Designing a minibinder against a PEGA domain-containing protein

A tryptophan is the most distinctive residue of this site on a PEGA domain-containing protein from Xanthocytophaga. It lies on a surface of strands and loops, along with a tyrosine, phenylalanines, histidines and lysines. The binder has 93 residues. All structures and binding changes here are computed predictions, not measurements.

Target sequence: MATPITISAFSDSGWVKVYINGDKVLHGSGTATIELDNGIHFLTYFVQGLPGDNYSVAIVDPPAELWAVKGNLKLNHTTGQHGITI

Starting binder: QEKFDFDFNLEFGLGLSSENFRKAIQELQRRLEENDIILTPEETKVFVQLVLILMVTDEKEDEKFDFKLFAAVEKSPNFQKIVDIVFDYFDQQ

This is the structural model for those sequences.
């Protein structure tokens, strides 16, 4: 059973990469939809820019999987991971 | 020895020259040594994978990394140091 997941990312500099289970789904600011099978998946993101730059990474659909990280870069980069259970 | 165990398949299809990759790794290893940072084998693999992620500029490239290894190494006190050093290198390029 596969569930479509919509991921959105933004960076003031435009440098952001998002991966699901190590596979790239976003290269730069934008939106992508992928299908995930039942189970545990990992979203990994990398952002580069200037201190103060705004950034966000989010799952925006479906409602059961909604999640977001937002902020301003404290340094020239940030990275993180988020677990997705389908 | 662990720095020679990284997965060369990550270079496949990335549009990277082996020379540019090797130069980046050599300089970054020098910076790690300069800061007295000694990496475990797992941390070394994450370091190499992060370099590859940062070197790919073509959105058509489908680079991959070992996400389970990243998740495990993320808990290490060295993880943030690796990330900081690698990003600083590429910000200066």
């Amino acid at each position: 059973m596969a569930t479509p997941i919509t991921i959105s990312a933004f960076s003031d500099s435009g440098w952001v990469k998002v991966y699901i289970n190590g596979d790239k789904v976003l290269h730069g600011s934008g939106t992508a939809t992928i299908e995930l099978d039942n189970g545990i998946h990992f979203l990994t993101y990398f952002v580069q820019g200037l201190p103060g730059d705004n950034y966000s990474v989010a799952i925006v659909d479906p409602p059961a999987e909604l999640w977001a990280v937002k902020g301003n870069l404290k340094l020239n980069h940030t990275t993180g991971q988020h677990g997705i259970t389908i | 020895q662990e720095k020679f165990d990284f997965d060369f398949n990550l270079e496949f299809g990335l549009g990277l020259s082996s020379e540019n990759f090797r130069k980046a790794i050599q300089e970054l290893q020098r910076r790690l040594e300069e800061n007295d940072i000694i990496l475990t084998p797992e941390e070394t693999k994450v370091f190499v994978q992060l370099v590859l992620i940062l070197m790919v500029t073509d959105e058509k490239e489908d680079e991959k990394f070992d996400f389970k290894l990243f998740a495990a190494v993320e808990k290490s006190p060295n993880f943030q140091k690796i990330v900081d050093i690698v990003f600083d290198y590429f910000d200066q390029q």

Mutations are always in the binder. Each variant is compared with its parent, the best design so far.

Variant 1. Gln80 to Glu adds a charge in helix 5, where the glutamine only grazes target His77. Computed binding is essentially unchanged. Glu80 finds no lasting partner and binder Glu74 loses its hydrogen bond to target Gln81, so neither contact seems essential. The starting design remains the parent.

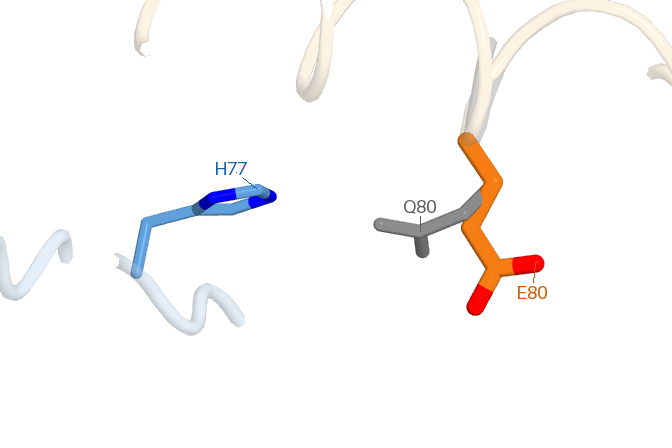
Gln80 to Glu near target His77, with the old side chain gray, the new one orange and target residues blue. Each close-up shows one of several predicted models, with close polar atoms joined by dashes; only those that persist from model to model count as bonds in the text.

Variant 2. Glu63 to Asp shortens a loop residue that forms salt bridges with target Lys17 and Lys24, hydrogen-bonds to Tyr19, and rests against Tyr19 and Lys24. The variant is a poorer predicted binder and is dropped. It has no reliable placement on the target. Aspartate keeps the charge but may lack the reach to use it.

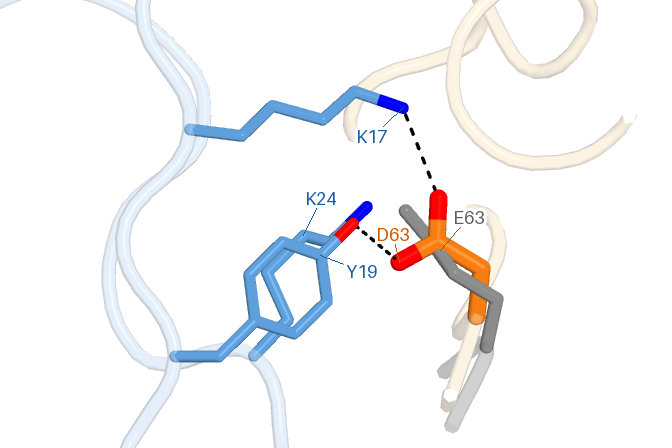
Glu63 to Asp, with target Lys17, Tyr19 and Lys24.

Variant 3. Glu63 to Arg reverses the charge facing those same lysines and tyrosine. The mutation is predicted to be harmless, but brings no gain and is not kept. Arg63 merely brushes target Gly22, and the loop loses backbone hydrogen bonds to target His27 and Lys24. Binder Lys64 gains contacts with target Asn21 and Gly22, which may compensate. Charge alone evidently does not explain this position.

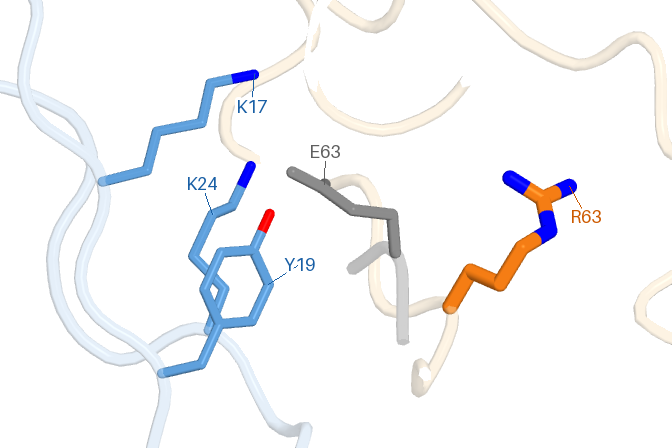
Glu63 to Arg, with target Lys17, Tyr19 and Lys24.

Variant 4. Three loop mutations come together: Val56 to Asn, Glu61 to Ser and Phe65 to Ile. The backbones of Val56 and Glu61 hydrogen-bond to target Lys17 and Lys24 respectively. Phe65 lies against target Tyr19, Gly22, Thr44 and Phe46, and pairs with the Gly22 backbone. Computed binding goes up, making this the new parent. Asn56 and Ile65 preserve the old contacts, while Ser61 hydrogen-bonds to target Lys24, as the backbones of binder Asp58 and Glu63 now do. A closer grip on that lysine may explain the gain, but no single mutation can be credited.

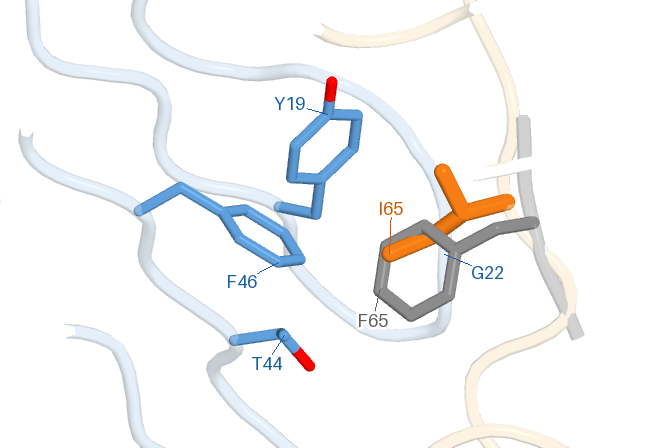
Phe65 to Ile, with target Tyr19, Gly22, Thr44 and Phe46.

Variant 5. Glu59 to Leu puts a hydrophobic side chain in the loop, where glutamate leans on target His27. Predicted binding falls sharply, so the parent stays. No dependable pose emerges. The glutamate may help through its polarity, or through general attraction to the target's lysines.

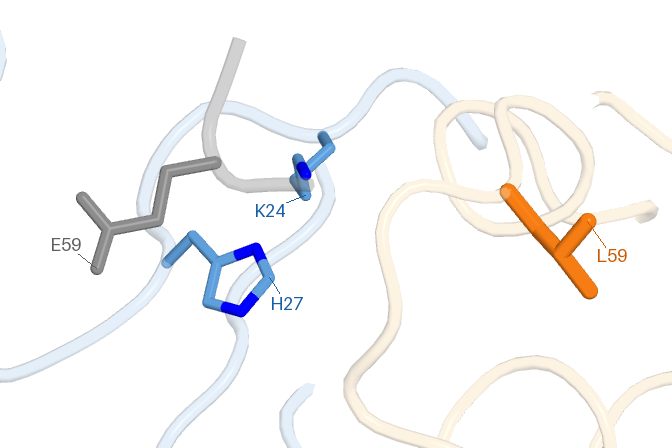
Glu59 to Leu, with the variant laid onto the parent's pose near target Lys24 and His27.

Variant 6. Asn56 to Gln, Phe67 to Glu and Asp84 to Ala are made together. The Asn56 backbone bonds to target Lys17; Phe67 in helix 4 covers target Asn21, Gly22 and Phe42; and Asp84 in helix 5 hydrogen-bonds to target His77. The set is predicted to destabilize the complex severely and is discarded. The binder's position becomes uncertain. Swapping a packed ring for a charge is a plausible cause, but the three effects cannot be separated.

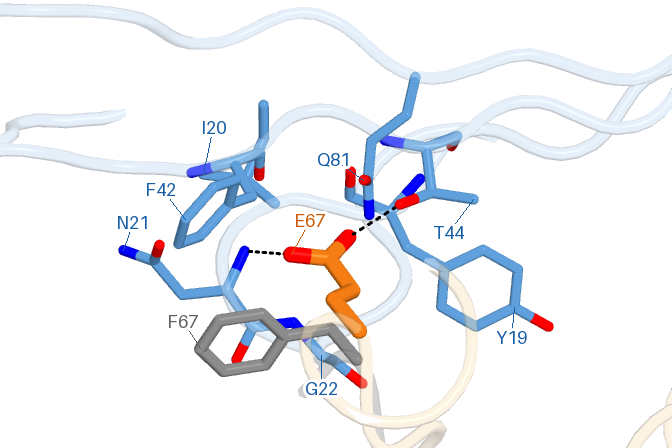
Phe67 to Glu, with nearby target residues including Asn21, Gly22 and Phe42.

Variant 7. Glu63 to Gly removes the side chain that engages target Lys17, Tyr19 and Lys24, at a position whose backbone now also pairs with Lys24. This variant scores far below the parent in predicted binding and is dropped. Its pose is unreliable, perhaps because glycine loosens the loop. With aspartate unfavorable and arginine tolerated in the earlier parent, side-chain length may matter more than charge.

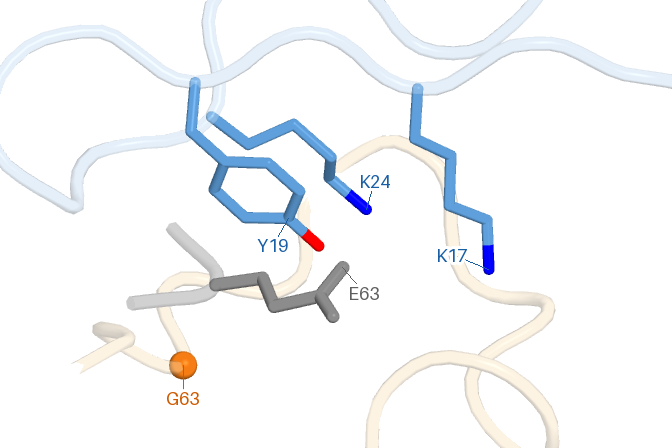
Glu63 to Gly, with target Lys17, Tyr19 and Lys24.

Variant 8. Glu74 to Gln neutralizes a loop residue that hydrogen-bonds to target Gln81. Computed binding goes down, and glutamate is retained. Gln74 only skims target Gly80 and Gln81, while binder Ile65 loses target Phe46 and binder Phe67 loses target Gly22. Variants 1 and 3 give up the same hydrogen bond at no apparent cost, so the shifted packing is the likelier cause.

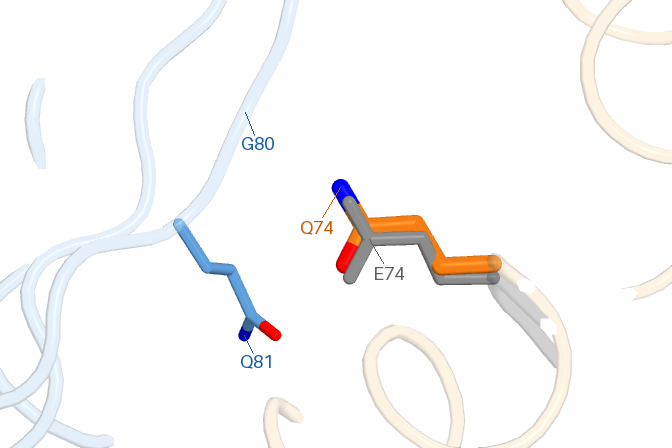
Glu74 to Gln, with target Gly80 and Gln81.

Variant 9. Glu59 to Tyr offers an aromatic ring in place of the glutamate beside target His27. The result is a much poorer predicted binder, which is set aside. Tyr59 makes no lasting contact. Binder Asp62 moves onto target Lys17 and Lys24, while binder Asn56, Asp58 and Ser61 lose their hydrogen bonds to them. Since leucine is also costly, the acidic side chain may help keep this loop in register.

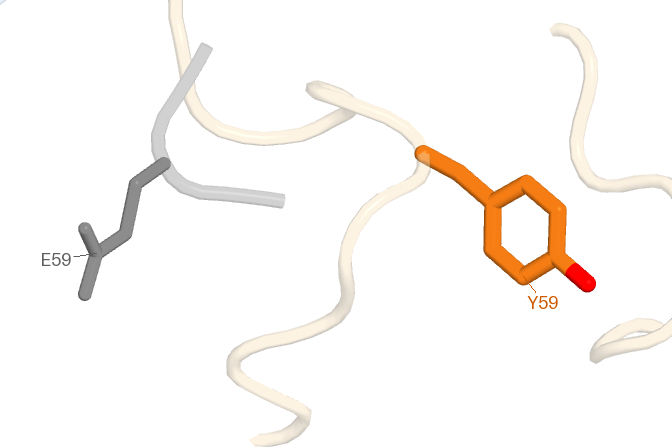
Glu59 to Tyr, with the parent laid onto the new pose and no target residue close enough to draw.

Variant 10. Ala71 to Gln lengthens a helix 4 residue that scarcely reaches target Gln81. The mutation is predicted to be helpful and is carried forward. Gln71 lies against target Phe42, probably covering aromatic surface that alanine cannot reach. The gain comes despite lost contacts with target Phe46, Asn76 and His77.

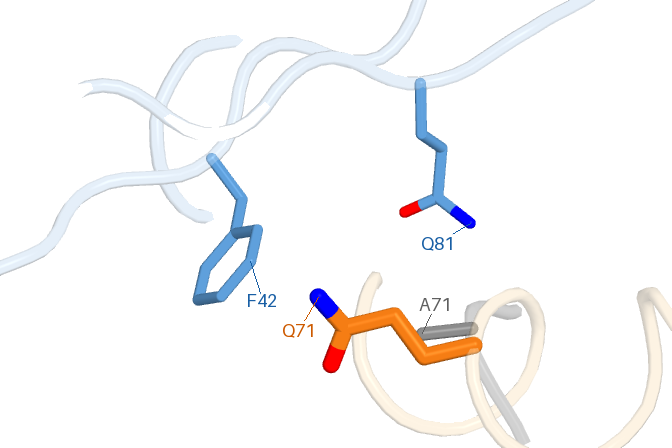
Ala71 to Gln, with target Phe42 and Gln81.

Variant 11. Phe87 to Tyr adds a hydroxyl to the helix 5 ring that sits against target Trp15, Gln48 and His77. It is predicted to be very harmful and is rejected. Tyr87 leaves the tryptophan for target His77, Thr78 and Thr79, and binder Asp58 and Ser61 lose their backbone bonds to target Lys24. The original niche may lack room or a partner for a hydroxyl.

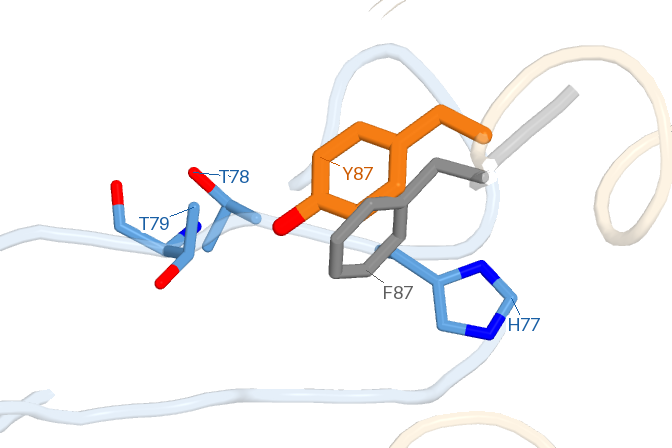
Phe87 to Tyr, with the parent laid onto the new pose beside target His77, Thr78 and Thr79.

Variant 12. Thr57 to Asp places a charge at a loop position in glancing contact with target His27. Computed binding drops steeply, so threonine stays. Asp57 touches the histidine just as lightly, and the contacts do not explain the loss.

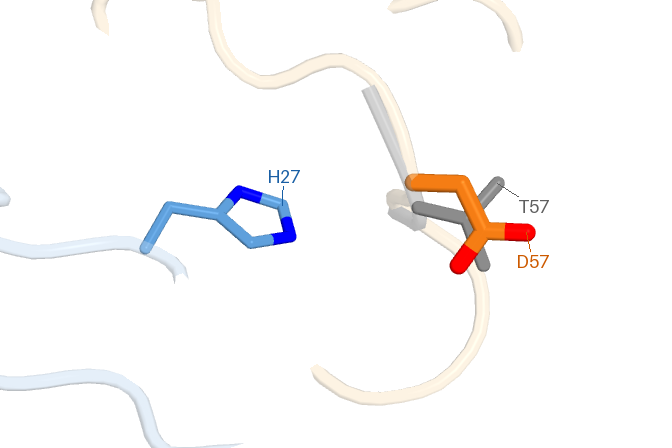
Thr57 to Asp, with target His27.

Variant 13. Val46 to Phe enlarges a helix 3 residue that has no regular contact with the target. This variant is a better predicted binder and becomes the parent. The new ring also stays off the target, but binder Phe70 gains packing against target Thr44, Thr79 and Gly80, while binder Glu74 lets go of target Gln81. The effect is probably indirect, with extra bulk inside the binder repositioning helix 4.

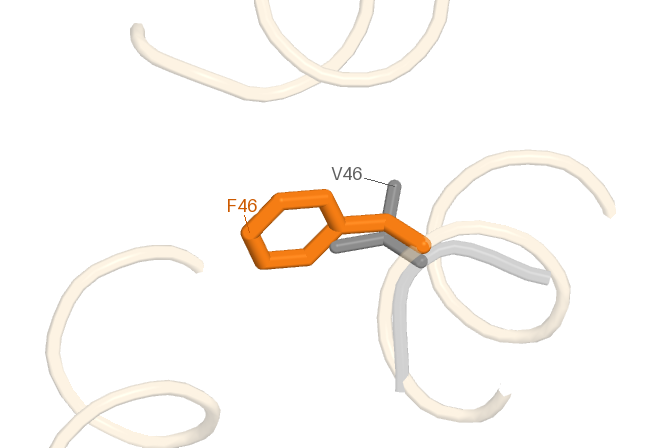
Val46 to Phe, with no target residue close enough to draw.

Variant 14. Phe87 to Tyr is tested in this new parent, where the ring still meets target Trp15, Gln48 and His77. Predicted binding is far lower, and phenylalanine is kept. Tyr87 holds on to target Gln48 and His77 but again loses Trp15, and the same loop bonds to target Lys24 disappear. The repetition suggests that the fit beside the tryptophan helps position the whole binder.

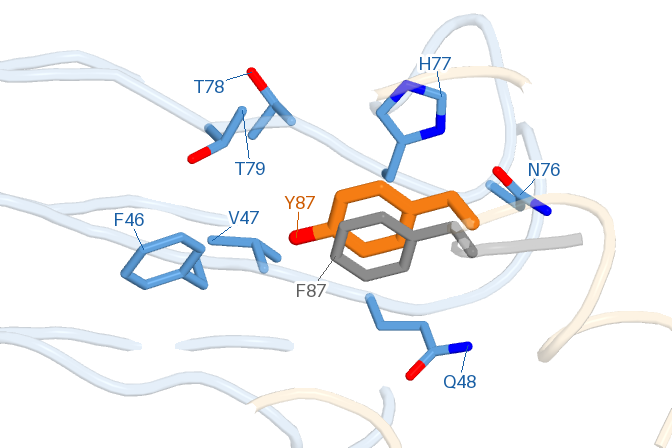
Phe87 to Tyr, with surrounding target residues including Phe46, Gln48 and His77.

Variant 15. Asn9 to Leu changes a helix 1 residue with no steady partner on the target. It scores level with the parent in predicted binding and is not adopted. Leu9 likewise makes no contact, which probably explains the indifference.

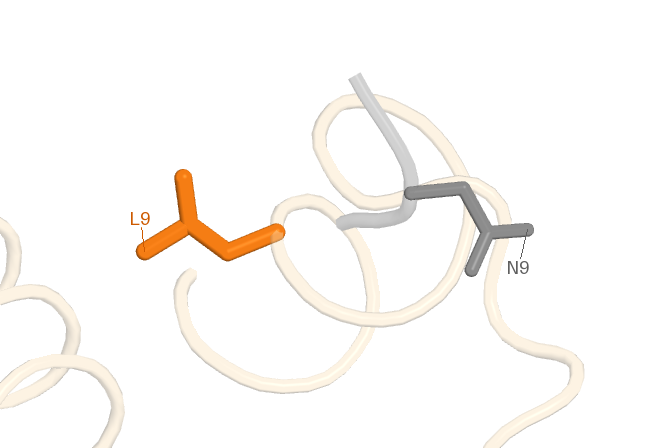
Asn9 to Leu, with the parent laid onto the new pose and no target residue close enough to draw.

Variant 16. Leu50 to Ile moves the branch point of a helix 3 side chain resting on target Phe46. Computed binding holds about steady, and the parent is unchanged. Ile50 meets the same ring, so either aliphatic shape seems to serve.

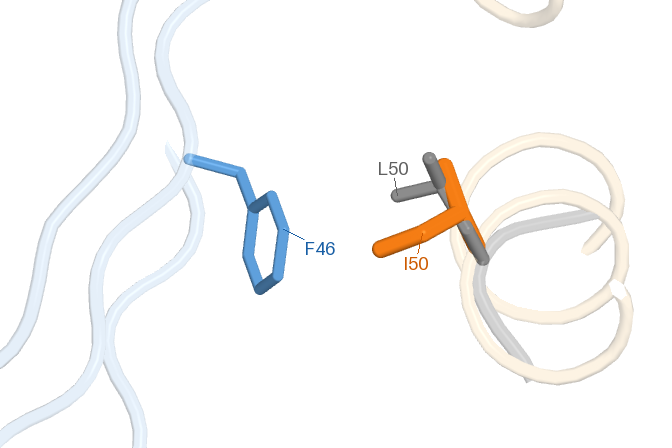
Leu50 to Ile, with target Phe46.

The best design is variant 13, a far better predicted binder than the start, with a confidently modelled interface. It carries Val46 to Phe, Val56 to Asn, Glu61 to Ser, Phe65 to Ile and Ala71 to Gln.

Final binder: QEKFDFDFNLEFGLGLSSENFRKAIQELQRRLEENDIILTPEETKFFVQLVLILMNTDEKSDEKIDFKLFQAVEKSPNFQKIVDIVFDYFDQQ

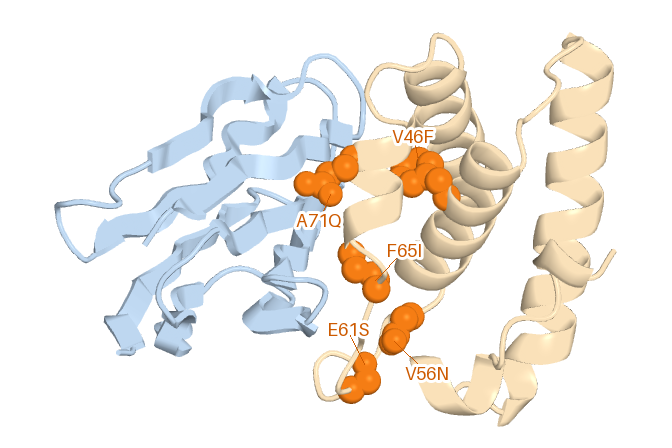
The whole final complex, with the target pale blue, the binder pale orange and side chains that differ from the start as orange spheres.

The predictions favor a binder that pairs a polar loop with broad hydrophobic packing. In the loop, Glu63 reaches target Lys17, Tyr19 and Lys24, Lys64 pairs with target Asp23, and Glu59 sits by target His27. Backbone groups at binder positions 53, 56, 58, 61, 63 and 65 add hydrogen bonds to target Lys17, Gly22 and Lys24.

For packing, the favored design sets Leu54 and Phe87 against target Trp15, leucine or isoleucine at position 50 against target Phe46, and Ile65 against target Tyr19. Binder Phe67 and the longer Gln71 cover target Phe42, while Phe70 spreads across target Thr44, Phe46 and Thr79, apparently helped by phenylalanine at binder position 46.

The predictions argue against tyrosine at binder position 87, leucine or tyrosine at 59, aspartate or glycine at 63, aspartate at 57 and glutamine at 74.